Biochemist: The target is a SKP1-like protein from Salvia: MAAVPKTVTLVSSDGERFVIAETLAKQSITIGNIIDDGCCDAPIPIPNVTGKVLTTVIEYLKNHGGGGSNAEKEKKDEELFRGVAVKEHLEYATAAGYLDIKGLVDLLSKKIANTIKNKAVGEIRSIFGIENDYTAAEEEEIREQYAWAQ

The starting minibinder is: MSKYMRKFIEELIINLNNPGGSDEPFDPVEDEIEEEIESLSGEDDLAARQDLEGQLTVFRRLREKVKEALKENQ

Backbone model:
């Protein structure tokens, strides 16, 4: 009696299919709720996450779903996001937030925070690719909300 | 980048420049998101609502991590 792990199929927003063990998928509270509602025979659409992003998220889930020390997991996390720009960390963090993968949200949020701390405003805007493209009304609204900082 | 994410990045910039700030409870980005979430009450709105709830989760966690990073510099 060899136990065959039950799997689920996830479908990204751009139509890529991923097969993953149900236990690994349940690290996502969002996916776990869908599985528990009895939708596990049909593919589970993930409408807010592209296949590129979902590939990385699934690798995170695989790295965190088994045994292994916290140090081994941290090393794999560093390797997984090596060479990923901080701007792209926001994309991955948003997907992790949608999927409610708390460990991944915390990891990416810490990386973003550590990257931008002690940086000037212009450097932070450059890192995120934010240029002065707000409308005049939007700039005035933001400026009024932070008037005490003047 | 979504409109909320841009506004949130501007909020982070202000917090980085004014650490230890006031207990002023005003957070207009979260208020806007919460208002939109409340307006999305139908079954057809579930994915949009979940996307906004995910963004809200990220904003709260990132704000926490920014505060932690600033404390490490003191």
């Amino acid at each position: 009696m060899a136990a065959v792990p039950k799997t689920v199929t996830l479908v990204s927003s751009d139509g890529e299919r991923f097969v993953i063990a149900e236990t690994l998928a349940k690290q996502s509270i969002t996916i776990g709720n869908i599985i528990d509602d009895g939708c596990c025979d049909a593919p589970i659409p993930i409408p807010n996450v592209t296949g590129k992003v979902l590939t990385t998220v699934i690798e995170y889930l695989k790295n965190h779903g088994g045994g292994g020390s916290n140090a081994e997991k941290e090393k794999k996390d560093e390797e997984l996001f090596r060479g990923v720009a901080v701007k792209e960390h926001l994309e991955y963090a948003t997907a992790a937030g949608y999927l409610d993968i708390k460990g991944l949200v915390d990891l990416l949020s810490k990386k973003i925070a550590n990257t931008i701390k002690n940086k000037a405003v212009g450097e932070i805007r450059s890192i995120f690719g934010i240029e002065n493209d707000y409308t005049a009304a939007e700039e005035e609204e933001i400026r009024e909300q932070y008037a005490w900082a003047q | 980048m979504s409109k909320y994410m841009r506004k949130f990045i501007e909020e982070l910039i202000i917090n980085l420049n004014n650490p230890g700030g006031s207990d002023e409870p005003f957070d207009p980005v979260e208020d806007e998101i919460e208002e939109e979430i409340e307006s999305l009450s139908g079954e057809d709105d579930l994915a949009a609502r979940q996307d906004l709830e995910g963004q809200l989760t990220v904003f709260r966690r990132l704000r926490e991590k920014v505060k932690e990073a600033l404390k490490e510099n003191q």

Structural biologist: Every structure and outcome here is a computer prediction, not a measurement.

Biochemist: The first step is I14A, in the binder's first helix, where Ile14 rests against target Tyr146. Would that be a gain or a loss for binding?

Structural biologist: Neither one, as predicted, so the running best stays. Ala14 still meets target Tyr146 and also touches Trp148, suggesting that bulk is dispensable here.

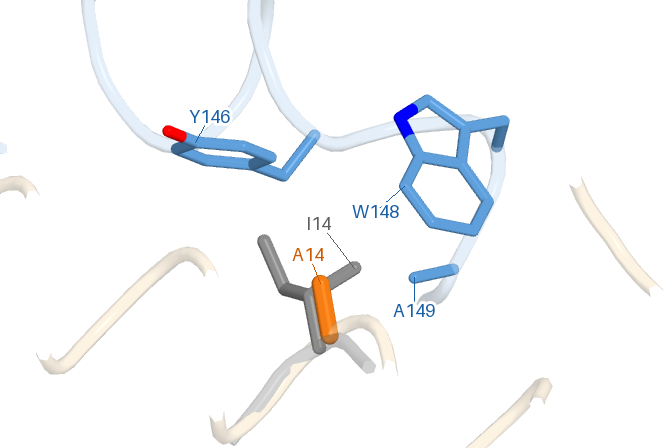
I14A near target Tyr146 and Trp148, with the old side chain gray, the new one orange and target residues blue. Here and below, any dashes link polar atoms that lie close in one sampled model; only those that persist from model to model count as bonds in the text.

Biochemist: Binder Leu16 touches target Ile116, and Lys65, in the third helix, lies along target Asp106, Ser109 and Lys110. Does L16V+K65R favour binding or disfavour it?

Structural biologist: Favours it in the model, and this becomes the running best. Val16 adds target Ile124 to its hydrophobic contacts, while Arg65 forms a salt bridge with Asp106, despite the positive Lys110 nearby. Either replacement could be responsible.

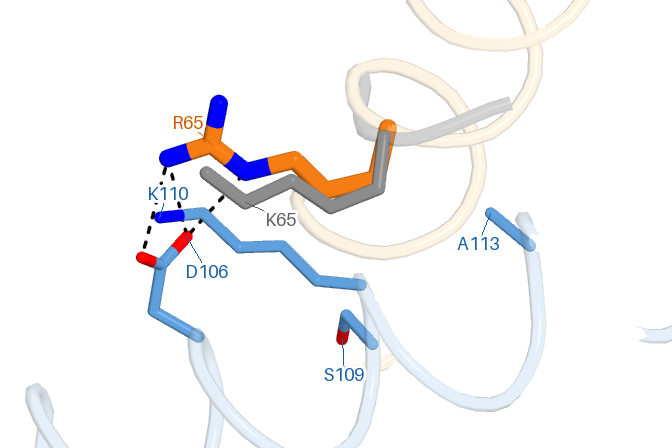
K65R beside target Asp106, Ser109 and Lys110.

Biochemist: Binder Ile13 touches target Val121, Ile124 and Arg125, Leu62 touches Ser109 and Ile112, Arg65 bridges to Asp106, and Leu70 meets Lys117. Would I13Y+L62M+R65Y+L70Y outcompete the running best?

Structural biologist: No, it is predicted to lose badly. Met62 keeps the same partners, but the salt bridge goes, Tyr70 finds no steady partner, and Tyr13 reaches toward target Lys119 and Ala120. Binder Val16 loses its hydrophobic contacts, so perhaps the ring at 13 crowds that patch.

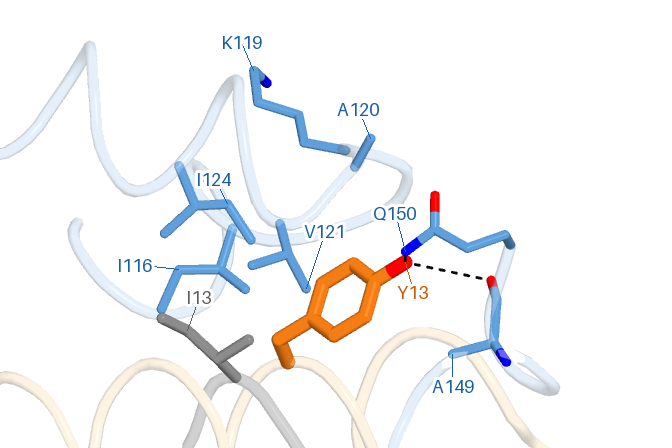
I13Y among target Lys119, Ala120, Val121 and Ile124.

Biochemist: R65A alone removes the arginine that pairs with target Asp106. Gain or loss?

Structural biologist: Neither, by prediction, and Arg65 stays. Ala65 still touches target Ser109 and Lys110. The salt bridge appears dispensable, perhaps because repulsion from Lys110 offsets it.

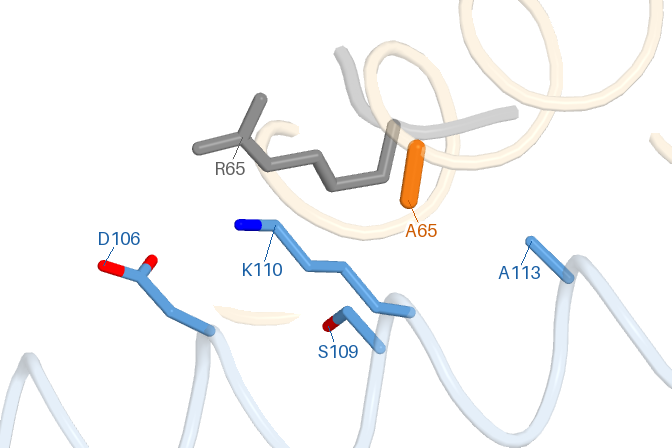
R65A beside target Asp106, Ser109 and Lys110.

Biochemist: Late in the binder's third helix, Ala69 touches target Ala113 and Lys117, and Leu70 also meets Lys117. Does A69H+L70A favour binding?

Structural biologist: It disfavours predicted binding. The binder shifts, His69 hydrogen-bonds to target Asp106, and Ala70 only grazes Ala113. A larger residue at 69 may not fit the original seating, though trimming Leu70 could matter too.

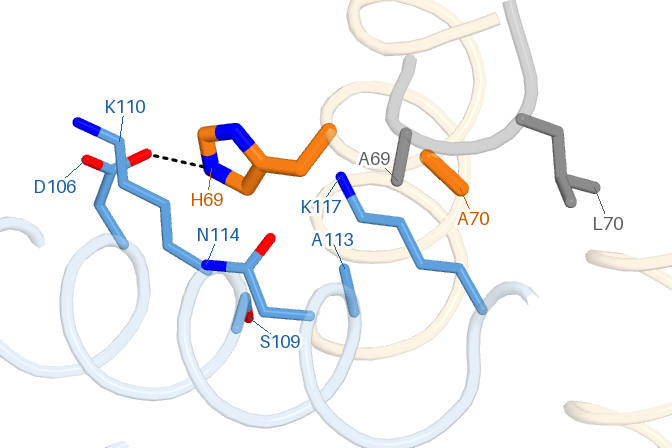
A69H+L70A near target Asp106, Lys110, Ala113 and Lys117.

Biochemist: R65V also replaces the binder's partner for target Asp106. Would it outcompete the running best?

Structural biologist: No, plausibly it would lose. Val65 touches target Ser109 and Lys110, but binder Ala69 and Leu70 leave Lys117. Since alanine is tolerated, the likely trouble is valine's branched shape, which suits helices poorly, rather than the missing charge.

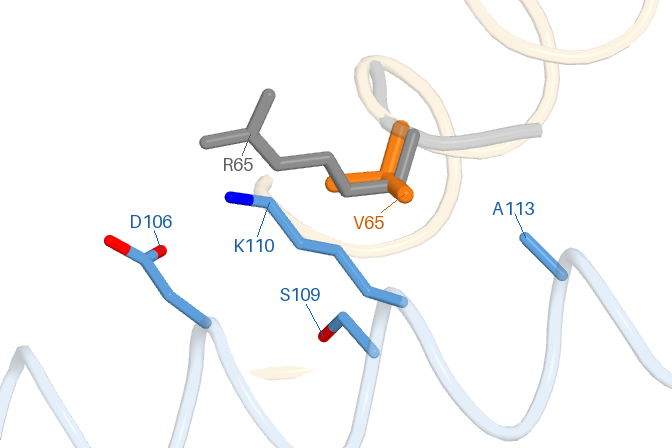
R65V beside target Asp106, Ser109 and Lys110.

Biochemist: Binder Met5 touches target Leu90, Ile13 the Val121 patch, Val58 Ala93, and Arg65 Asp106. Would M5F+I13M+V58I+R65K be a gain or a loss?

Structural biologist: A large predicted loss. The model cannot place this binder with any certainty, so there are no contacts to explain why.

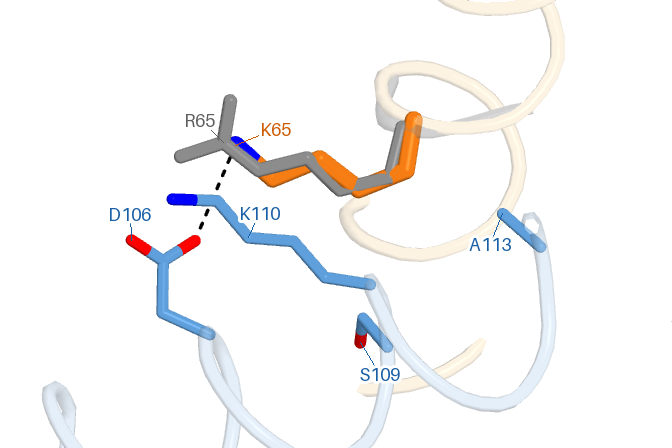
R65K near target Asp106, Ser109 and Lys110.

Biochemist: Pro28, in the binder's second helix, has no steady target contact in the running best. Does P28E favour binding or disfavour it?

Structural biologist: Favours it, the model says, and it is carried forward. Glu28 has no steady partner either. Elsewhere, binder Glu11 gains a hydrogen bond to target Tyr146 and Asn17 meets Val121, while Arg6 loses its salt bridge to Asp133. The contacts offer no clear explanation, so the effect may be indirect.

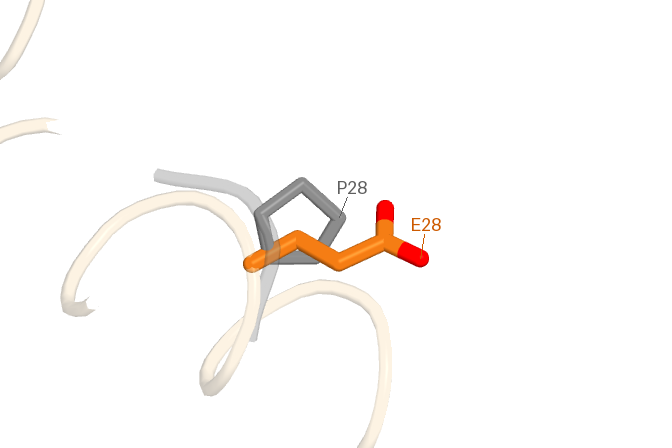
P28E, with the old binder laid onto the new pose and no target residue close enough to draw.

Biochemist: In the binder's third helix, Ala47 grazes target Pro47, Asn48 and Tyr98, Gln50 hydrogen-bonds to Tyr98, and Val58 touches Ala93. Would A47L+Q50G+V58F outcompete the running best?

Structural biologist: Yes, it is expected to, and all three are kept. Leu47 rests on target Pro47 and makes a backbone hydrogen bond with Asn48, while Gly50 gives up the bond to Tyr98. Phe58 spans target Leu90, Ala93 and Ile112, plausibly filling a hydrophobic hollow too large for valine, though this step cannot divide the credit.

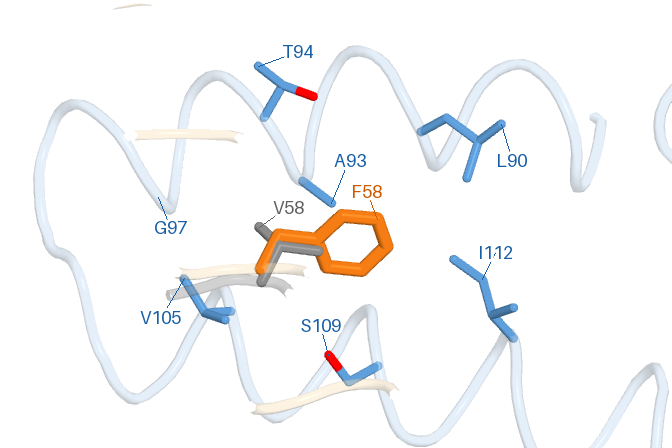
V58F among target Leu90, Ala93 and Ile112.

Biochemist: Binder Gly50 only brushes target Asn48 and Tyr98. Is G50F a gain or a loss?

Structural biologist: A large loss in predicted binding, even though Phe50 lies against target Tyr98. A rigid ring may be too bulky here, although the contacts themselves show no damage.

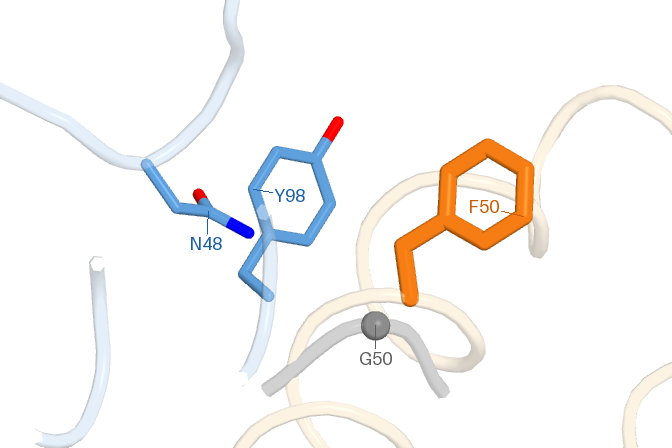
G50F beside target Asn48 and Tyr98.

Biochemist: Binder Lys3 has no steady partner, Gly50 skims target Tyr98, Thr57 touches Gly97, and Phe58 sits in the hollow. Does K3W+G50S+T57H+F58V favour binding?

Structural biologist: Disfavours it, by prediction. Trp3 finds no steady contact, Ser50 meets target Tyr98, and His57 touches Val105 instead of Gly97. Val58 retains only Ala93, making the emptier hollow one suspect among several.

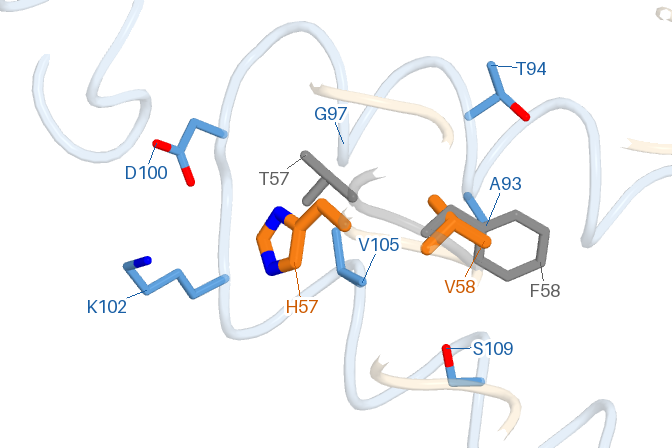
F58V+T57H near target Ala93, Gly97 and Val105.

Biochemist: Binder Lys3 is still unpartnered, Asn17 touches target Val121, Leu47 meets Pro47 and Asn48, and Gln55 grazes Thr94. Would K3R+N17S+L47K+Q55E outcompete the running best?

Structural biologist: Yes, plausibly it would, and it takes over. Arg3, Ser17 and Glu55 only skim target Glu138, Val121 and Thr94, respectively. Lys47 lies along target Pro47 and Asn48, while binder Leu46 gains Pro47 and Gly50 makes a backbone hydrogen bond with Asn48. Better seating against that loop may help, but no replacement is isolated.

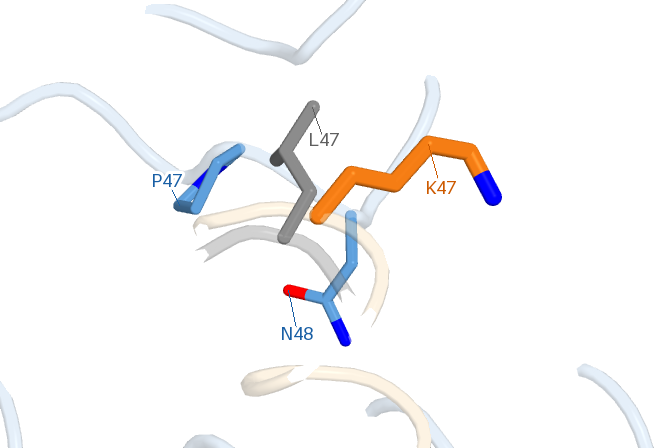
L47K beside target Pro47 and Asn48.

Biochemist: Ser22, in a binder loop, has no steady partner, while Phe58 now touches target Leu90, Ala93, Ser109 and Ile112. Would S22E+F58V be a gain or a loss?

Structural biologist: A predicted loss. Glu22 stays unpartnered, Val58 keeps only target Ala93, and binder Leu46 and Gly50 lose their hold on the target loop. Losing the ring is the likelier cause, though Glu22 could act indirectly.

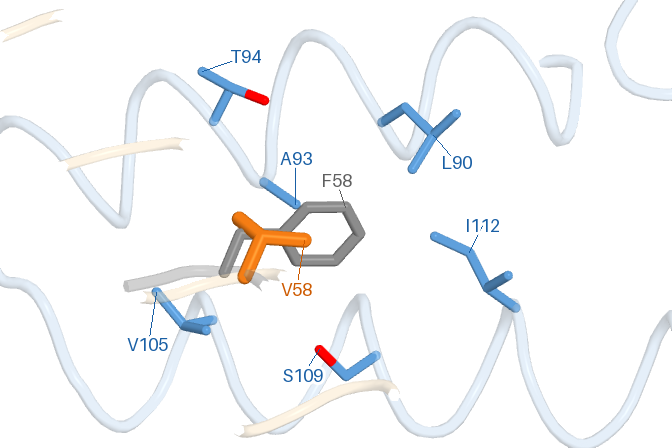
F58V among target Leu90, Ala93, Ser109 and Ile112.

Biochemist: Binder Leu12 touches target Ile116, Phe58 occupies the hollow, and Ala69 meets Ala113 and Lys117. Does L12A+F58V+A69M favour binding or disfavour it?

Structural biologist: Strongly disfavours it in the model. Ala12 hardly reaches target Ile116, Val58 again holds only Ala93, and Met69 keeps Lys117 but loses Ala113. Thinning two hydrophobic patches together probably contributes.

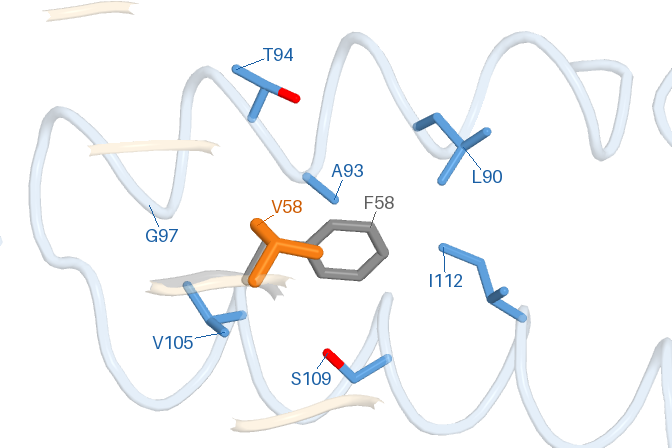
F58V near target Leu90, Ala93 and Ile112.

Biochemist: Binder Ile13 touches target Val121 and Ile124, Leu46 and Lys47 lie on the Pro47 loop, and Ala69 meets Ala113 and Lys117. Would I13Q+L46A+K47R+A69F outcompete the running best?

Structural biologist: No, it is expected to fall far behind. Ala46 and Arg47 keep the loop contacts. Gln13 hydrogen-bonds to the backbone of target Lys119, but puts a polar group on a hydrophobic patch. Phe69 trades Lys117 for Lys110 and Asn114. Either of these changes might unsettle the fit.

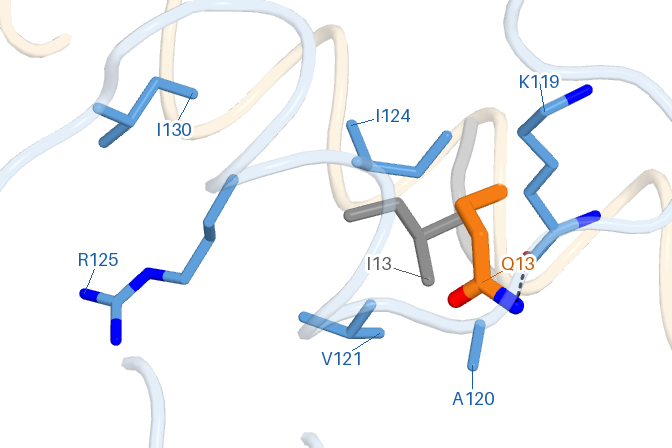
I13Q near target Lys119, Ala120, Val121 and Ile124.

Biochemist: Binder Leu12 and Val16 share target Ile116, Val16 also touches Lys117 and Ile124, and Arg61 forms a salt bridge with Asp106. Is L12E+V16W+R61N a gain or a loss?

Structural biologist: A large predicted loss. Neither Glu12 nor Trp16 keeps a steady contact, and Asn61 exchanges the salt bridge for a hydrogen bond to target Ser109. The Ile116 patch probably suits neither a charge nor a large ring, though their effects cannot be separated.

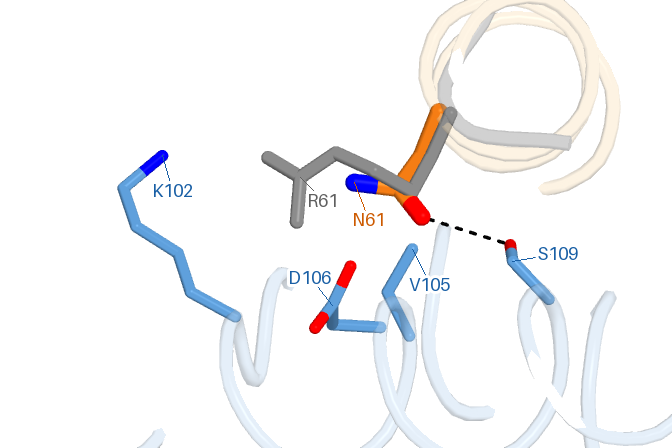
R61N near target Val105, Asp106 and Ser109.

Biochemist: Which design comes out best overall?

Structural biologist: The one carrying K3R+L16V+N17S+P28E+L47K+Q50G+Q55E+V58F+K65R, with a confidently modelled interface and predicted binding far better than the start's.

Its sequence is: MSRYMRKFIEELIINVSNPGGSDEPFDEVEDEIEEEIESLSGEDDLKARGDLEGELTFFRRLRERVKEALKENQ

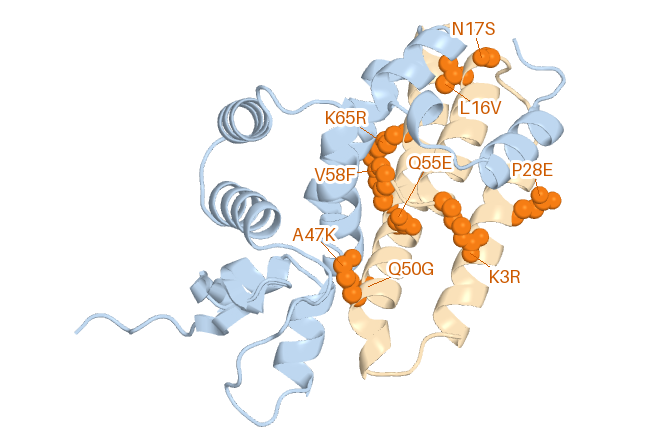
The whole final complex, with the target pale blue, the binder pale orange and side chains that differ from the start as orange spheres.

Biochemist: So what does this target want from a binder?

Structural biologist: The predictions favour two helices with closely fitting hydrophobic side chains. In the first, aliphatic Leu12, Ile13 and Val16 cover target Ile116, Val121 and Ile124. In the third, aromatic Phe58 spans target Leu90, Ala93 and Ile112, with Leu62 alongside. Small residues seem to suit binder position 50, by target Asn48, and position 69, against Ala113.

Salt bridges accompany this core, including binder Glu10 with target Arg125 and binder Arg61 with target Asp106, although the one from Arg65 appears optional.

The clearest things to avoid are phenylalanine at binder position 50 and valine at 65. The predictions also argue against shrinking Phe58, enlarging Ala69, or putting polar groups or large rings at 12, 13 and 16, though that evidence comes from combined replacements.